# Interface mutations in a minibinder against a Bacilli acetyltransferase

The target is an acetyltransferase from Bacilli.

Target sequence: MAKEIQQGTSSFYIGDDETNPTAEIHYAESEDGNLIVDHTFVSEELRGQGVGEKLVKEVVQFARDKQKKIIPECTFAQKQFERNQDYQDVLLKN

Starting binder sequence: PSVRETERLANQIEKAVEFLERAIESGEMSNEDMMENIRAGRRAMIQLLKMVEQLKDPAAAKKLKNRATRLKRRLFKVLGKLQERMAQ

Folding the sequences together gives this model.
């Protein structure tokens, strides 16, 4: 059974705890209360399984639930927003 | 927790972050040691954020939340650099 994504203090992650994840996506709150996605990590052992994509999807759903927008600062998140029309409702634009 | 106690923890975390920023740039510290220190910093950041949430003074809470946010982003920048180094 694959390990499940868990919610941390400022992240979604896979692993034993949020300070030692095997995969994670981290966000910080902007001054306006929006979510800056600034860190994405997937360990070698989890690569090729779509984990990074699942982590971005999780943060997107979290933003929807909180009625917040996302500023994708990390490269992986930027690419996911570029490729995914379904995420545009939470993308913070100029 | 008091504002002073919260500021003391923020100061301690800032010193640790400054140390890690120098260490990642110098390359002198091993990957394992860097990661152990980053994990300790992450635990301290979680505690700091909890303390900020409990502050009664709204102005102090806002100021310290902004400071904590900046420290957290600095720590995660170091983490990102380490992970890039480990992937080489």
């Amino acid at each position: 059974m694959a390990k499940e994504i868990q919610q941390g203090t400022s992240s979604f992650y896979i692993g034993d705890d949020e300070t030692n994840p095997t995969a994670e996506i981290h966000y910080a709150e902007s001054e306006d209360g929006n979510l800056i996605v600034d860190h994405t990590f997937v360990s070698e052992e989890l690569r090729g399984q779509g984990v990074g994509e699942k982590l971005v999807k999780e943060v997107v759903q979290f933003a929807r639930d909180k009625q917040k927008k996302i500023i994708p600062e990390c490269t992986f998140a930027q690419k996911q927003f570029e490729r995914n029309q379904d995420y545009q409702d939470v993308l913070l634009k100029n | 927790p008091s504002v002073r106690e919260t500021e003391r923890l923020a100061n301690q975390i800032e010193k640790a972050v400054e140390f890690l920023e120098r260490a990642i740039e110098s390359g002198e510290m091993s990957n394992e040691d860097m990661m152990e220190n980053i994990r300790a910093g992450r635990r301290a950041m979680i505690q700091l954020l909890k303390m900020v949430e409990q502050l009664k003074d709204p102005a102090a809470a806002k100021k310290l939340k902004n400071r904590a946010t900046r420290l957290k982003r600095r720590l995660f920048k170091v983490l990102g650099k380490l992970q890039e180094r480990m992937a080489q």

All structures and mutation effects described here are computational predictions, not measurements.

## Binder helix 2 and the target loop at Thr19 and Asn20

The starting design serves as the reference, the best design so far, against which a variant is compared. R39Q replaces binder Arg39, which hydrogen-bonds to target Asn20 and rests against it. In terms of predicted binding, the mutation makes the binder far inferior to the reference. The variant cannot be placed on the target with confidence. Glutamine can also form hydrogen bonds, so arginine's reach or charge may be what is missing.

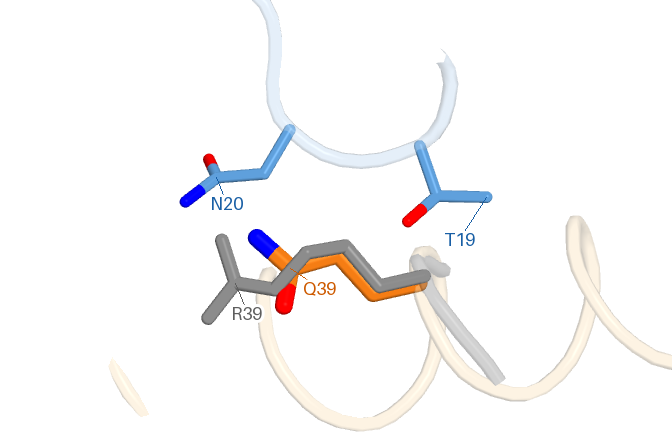
R39Q beside target Thr19 and Asn20, with the old side chain in gray, the new one in orange and target residues in blue. Only one of the repeated predictions is pictured each time, with dashes for its possible hydrogen bonds; the description keeps to bonds found in a majority of the models.

R43N changes binder Arg43, which only grazes target Thr19. According to the structural model, the mutation greatly decreases binding. No reliable binding mode emerges, and so faint an original contact does not explain the size of the loss.

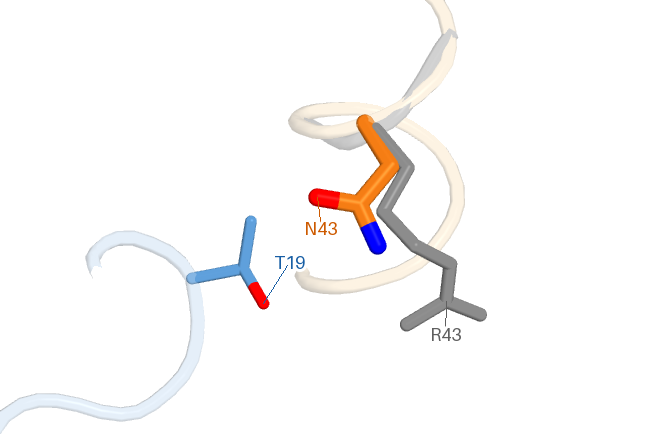
R43N near target Thr19, with the variant superimposed on the earlier design's pose.

R39K puts lysine in place of binder Arg39, the hydrogen-bond partner of target Asn20. This variant is predicted to leave the binder much less able to bind the target. Lys39 still lies against Asn20 but makes no hydrogen bond to it. Positive charge alone therefore seems insufficient, which points to a role for arginine's broad guanidinium group.

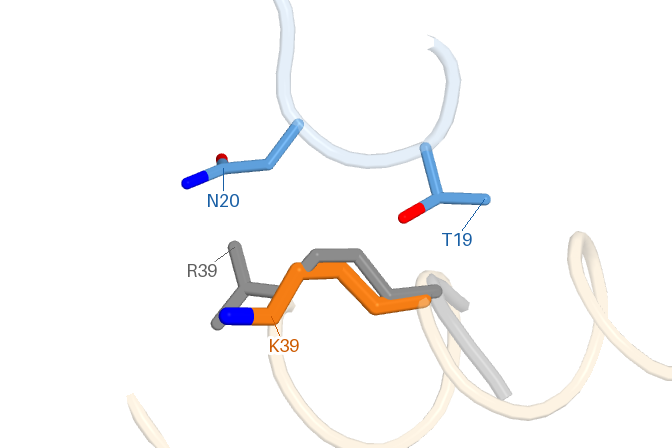
R39K beside target Thr19 and Asn20.

## Binder helix 3 and the target strands

F76H exchanges one ring for another at binder Phe76, which sits against target His26 and His39. The predicted call is that it sharply reduces binding. The resulting complex is too uncertain to assign contacts, but the smaller, more polar imidazole may cover the two histidines less well than a phenyl ring.

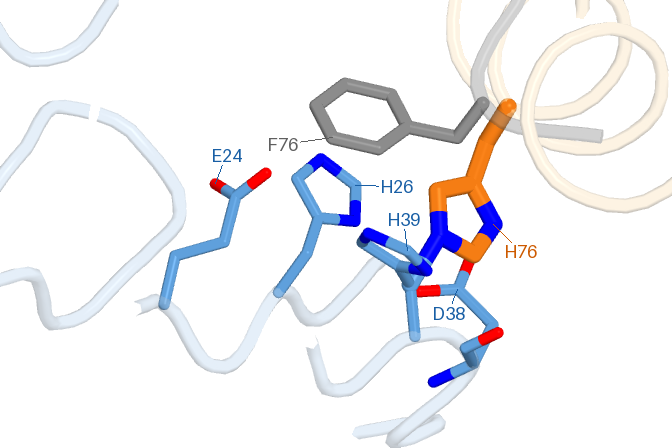
F76H with target Glu24, His26, Asp38 and His39.

F76L places an aliphatic side chain where binder Phe76 meets the same histidines. Its computed effect on binding is strongly unfavorable. Leu76 reaches target His26 but not His39, and the hydrogen bonds from binder Arg42 to the target Glu18 backbone and from binder Gln83 to His39 disappear. Hydrophobicity without a broad, flat face is apparently not enough.

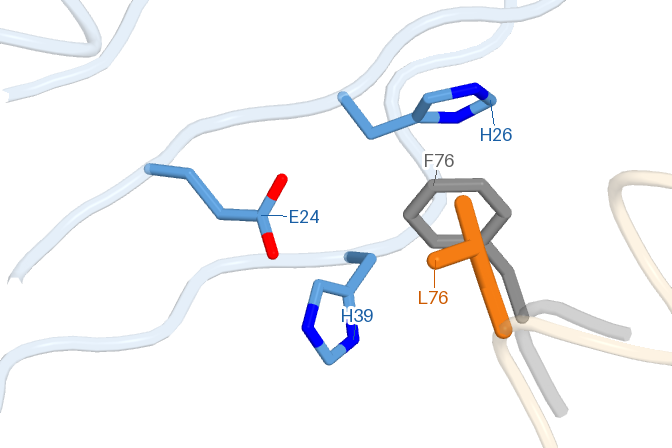
F76L with target Glu24, His26 and His39.

F76Y adds a hydroxyl to the binder ring that contacts target His26 and His39. Modelled against the target, the variant shows a loss in affinity, though a smaller one than with histidine or leucine. Tyr76 keeps both contacts, and binder Arg43 settles against target Thr19. The ring probably preserves much of the fit, while the hydroxyl may be costly to bury.

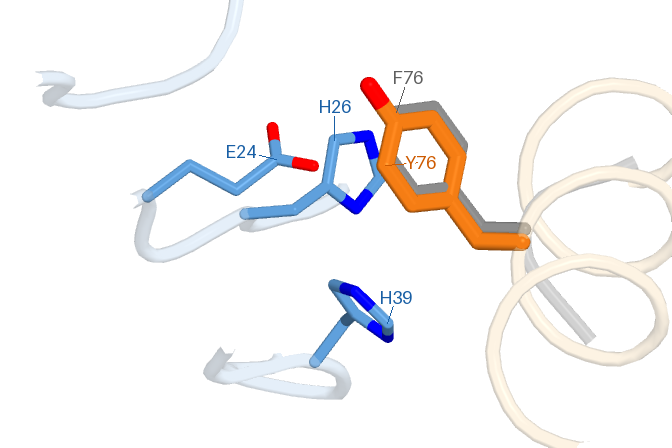
F76Y with target Glu24, His26 and His39.

F76Q substitutes a flexible amide for binder Phe76 opposite target His26 and His39. The mutation is expected to make the binder far inferior to the reference. No dependable pose is found, consistent with a site that prefers a nonpolar aromatic ring.

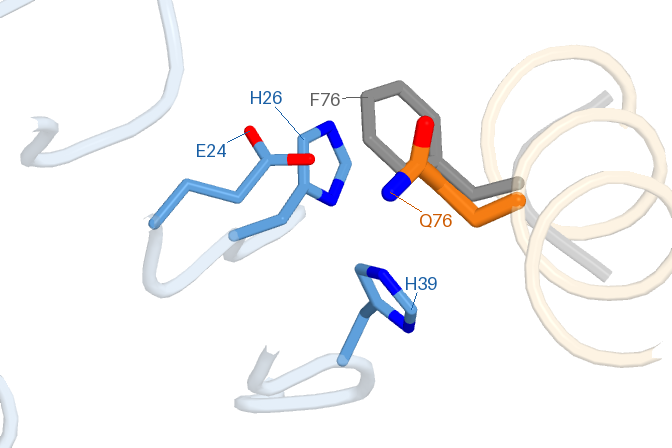
F76Q with target Glu24, His26 and His39.

R73G removes the side chain of binder Arg73, which lies across target Ala28 and Ile36 and forms salt bridges with target Asp38 and Glu73. According to the structural model, binding decreases greatly. The binder's placement becomes uncertain. Glycine offers neither packing nor charge pairing and can also destabilize a helix, so several causes are plausible.

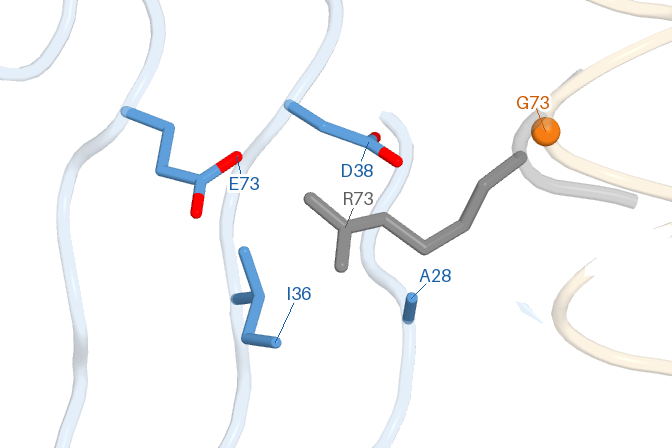
R73G with target Ala28, Ile36, Asp38 and Glu73.

## The end of binder helix 3 and the loop-facing side of helix 2

E84Q neutralizes binder Glu84, which has no persistent contact with the target. The variant is predicted to leave the binder better able to bind. Gln84 has no persistent contact either, so direct interactions do not explain the gain, although removing a negative charge may ease the approach to an acidic target. E84Q is carried forward as the new reference.

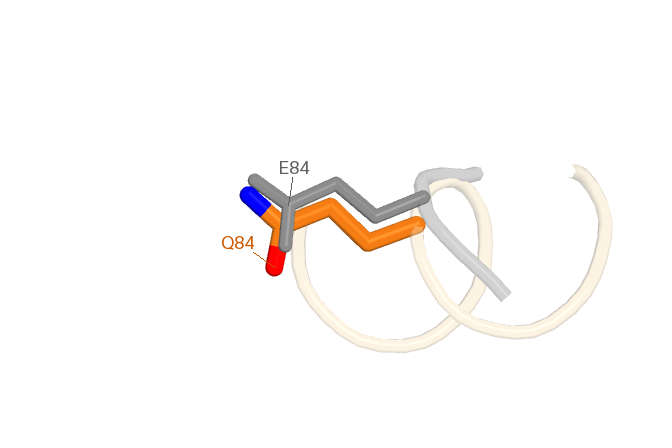
E84Q, with no target residue close enough to be drawn.

R39Q is next made in the E84Q background, where binder Arg39 rests on target Asn20 without a hydrogen bond. The predicted call is that it sharply reduces binding. Again the variant has no trustworthy pose, suggesting that arginine contributes more than that hydrogen bond, perhaps through its shape and charge together.

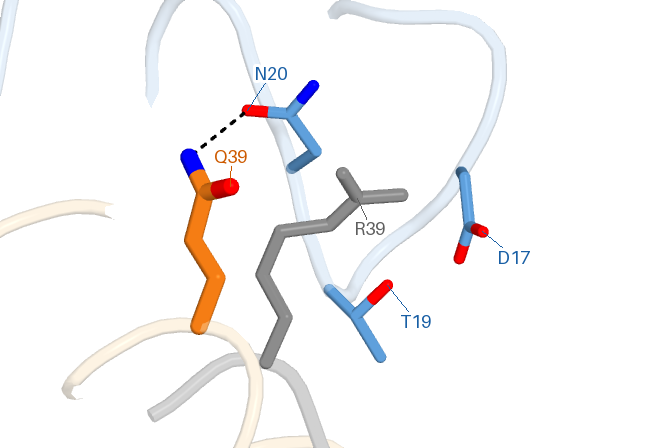
R39Q with target Asp17, Thr19 and Asn20.

R42S shortens binder Arg42, which hydrogen-bonds to the backbone of target Glu18, leans on Thr19 and forms a salt bridge with Glu24. The computed effect on binding is strongly unfavorable. The complex is poorly defined, probably because serine is uncharged and too short to link the target's loop and strand.

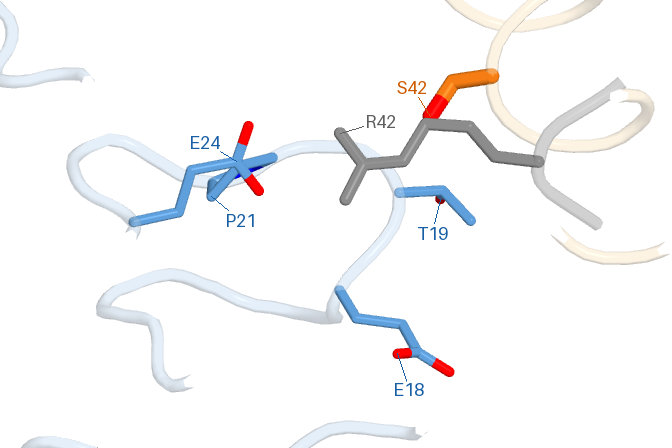
R42S with target Glu18, Thr19, Pro21 and Glu24.

Q83H replaces binder Gln83, which hydrogen-bonds to target His39 and contacts target Phe41. Modelled against the target, the variant shows a gain in affinity. His83 keeps the Phe41 contact but gives up the hydrogen bond, so its ring may suit this aromatic neighbor well enough to compensate. The reference becomes Q83H/E84Q.

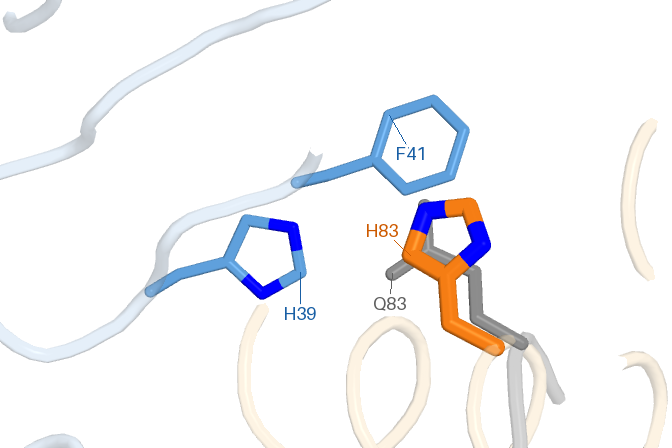
Q83H with target His39 and Phe41.

## The target histidines and Asn20

F76K introduces a positive charge where binder Phe76 covers target His26 and His39. In terms of predicted binding, it makes the binder far inferior to the reference. No convincing pose results. Although target Glu24 and Asp38 are nearby, any attraction to them seemingly cannot replace the ring's packing.

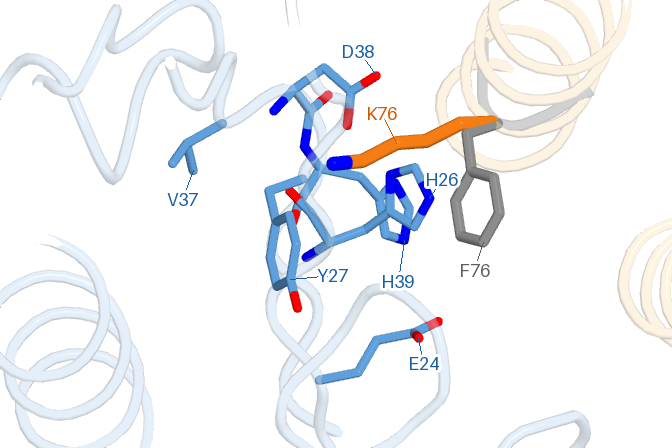
F76K superimposed on the earlier design's pose, with target Glu24, His26, Tyr27, Val37, Asp38 and His39.

G80H adds a side chain at binder Gly80, which just brushes target His39. According to the structural model, the mutation greatly decreases binding. His80 also makes only marginal contact with His39. The contacts leave the loss unexplained, though added bulk could hinder the close approach of the helix.

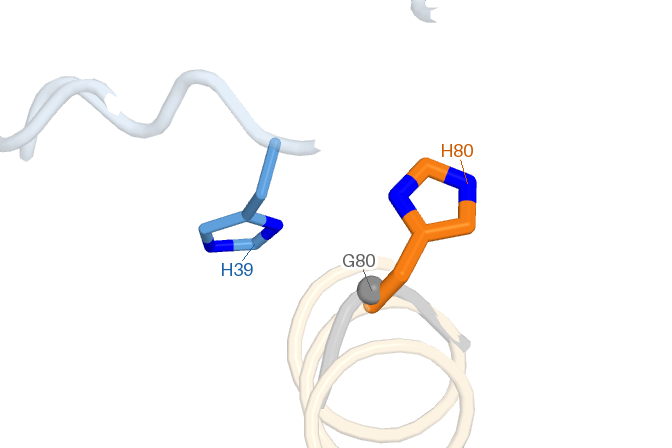
G80H beside target His39.

R39W places an indole where binder Arg39 contacts target Asn20 and, in this reference, hydrogen-bonds to it. The variant is expected to be much less able to bind. Its position on the target is unresolved. A large, flat side chain apparently cannot stand in for a flexible one ending in a guanidinium group.

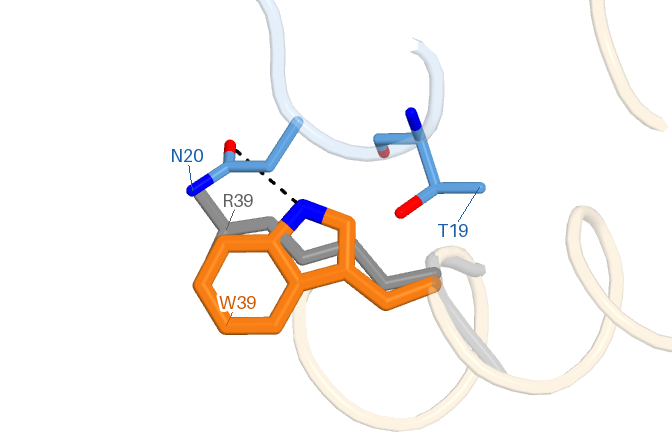
R39W with target Thr19 and Asn20.

## Along the target strand from Glu24 to Glu29

T69Q lengthens binder Thr69, which lies on helix 3 at the limit of contact with target Ala28 and Glu29. The predicted call is that it enhances binding. Gln69 rests against Glu29 and hydrogen-bonds to its backbone, while binder Arg73 loses its salt bridge with target Asp38. The longer amide probably spans a gap that threonine cannot, outweighing that loss. The reference becomes T69Q/Q83H/E84Q.

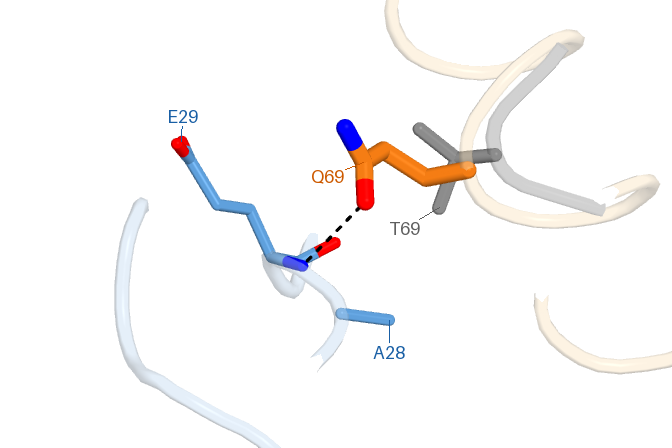
T69Q with target Ala28 and Glu29.

F76Q, made in this background, again removes the binder ring lying against target His26 and His39. Its computed effect is strongly unfavorable. Gln76 touches both histidines, and binder His83 gains a hydrogen bond to His39. However, binder Leu79 no longer contacts His39, and binder Arg42 loses its hydrogen bond to the target Glu18 backbone. Reaching the same neighbors does not appear to reproduce the fit of phenylalanine.

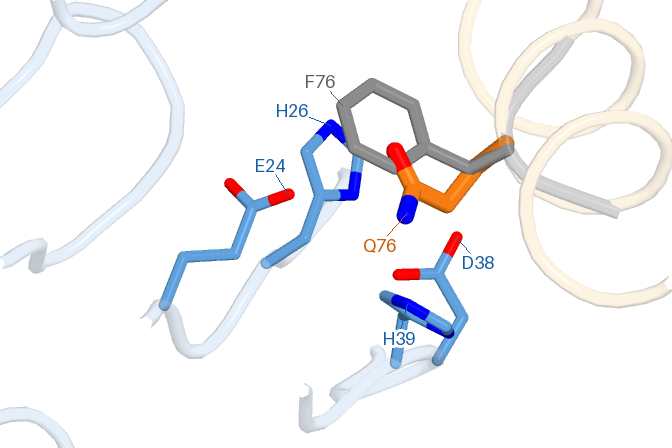
F76Q with target Glu24, His26, Asp38 and His39.

R42W replaces binder Arg42 on helix 2, which engages the target at the Glu18 backbone, Thr19 and Glu24. Modelled against the target, the variant shows a large loss in affinity. Trp42 retains the Glu18 hydrogen bond and contacts target Thr9, Thr19 and His26, but the Glu24 salt bridge is gone. Binder Leu49 and Gln69 gain contacts with target Thr9 and Ala28, respectively, and binder Lys72 shifts its hydrogen bond from the side chain of target Ser10 to its backbone. Together with R42S, this suggests that charge pairing matters more here than extra packing.

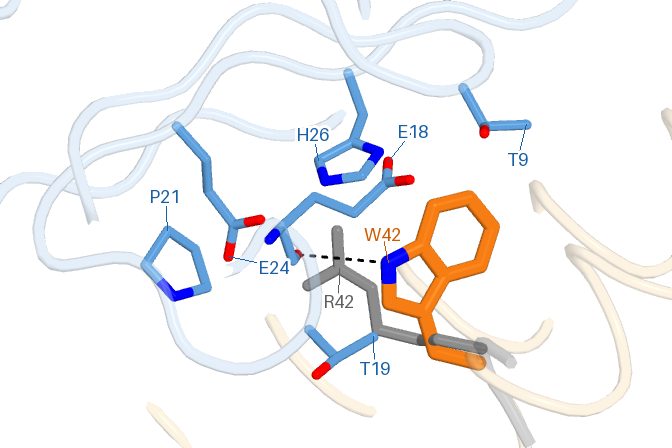
R42W with target Thr9, Glu18, Thr19, Pro21, Glu24 and His26.

## The whole interface

The best design overall is T69Q/Q83H/E84Q, which is predicted to bind far better than the starting design.

Final binder sequence: PSVRETERLANQIEKAVEFLERAIESGEMSNEDMMENIRAGRRAMIQLLKMVEQLKDPAAAKKLKNRAQRLKRRLFKVLGKLHQRMAQ

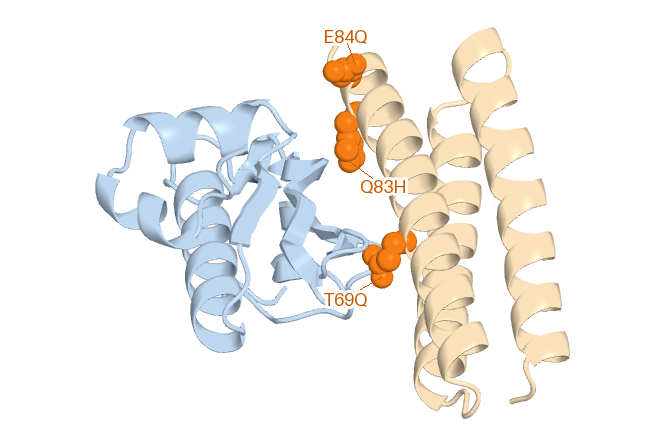
The final complex, with the target in pale blue, the binder in pale orange and the side chains that differ from the start as orange spheres.

The predictions favor a binder that meets this acidic target with long, basic side chains around an aromatic anchor. On helix 2, they favor Arg39 against target Asn20, Arg42 linking the target Glu18 backbone to Glu24, and Arg43 beside target Thr19. On helix 3, they favor Phe76 against target His26 and His39, and Arg73 lying over target Ala28 and Ile36 while pairing with target Glu73. They also prefer a glutamine at binder position 69 that reaches the target Glu29 backbone, a histidine at 83 against target Phe41, and neutral glutamine over glutamate at 84. Binder Ile46, Lys65, Asn66, Lys72 and Leu79 complete the modelled interface, but their preferences are untested.

The predictions disfavor replacing the arginines at binder positions 39, 42, 43 and 73, even with lysine at 39, and they disfavor the bulk of histidine at 80. At position 76, aliphatic, polar and charged replacements all carry a large predicted cost, and even tyrosine falls short of phenylalanine.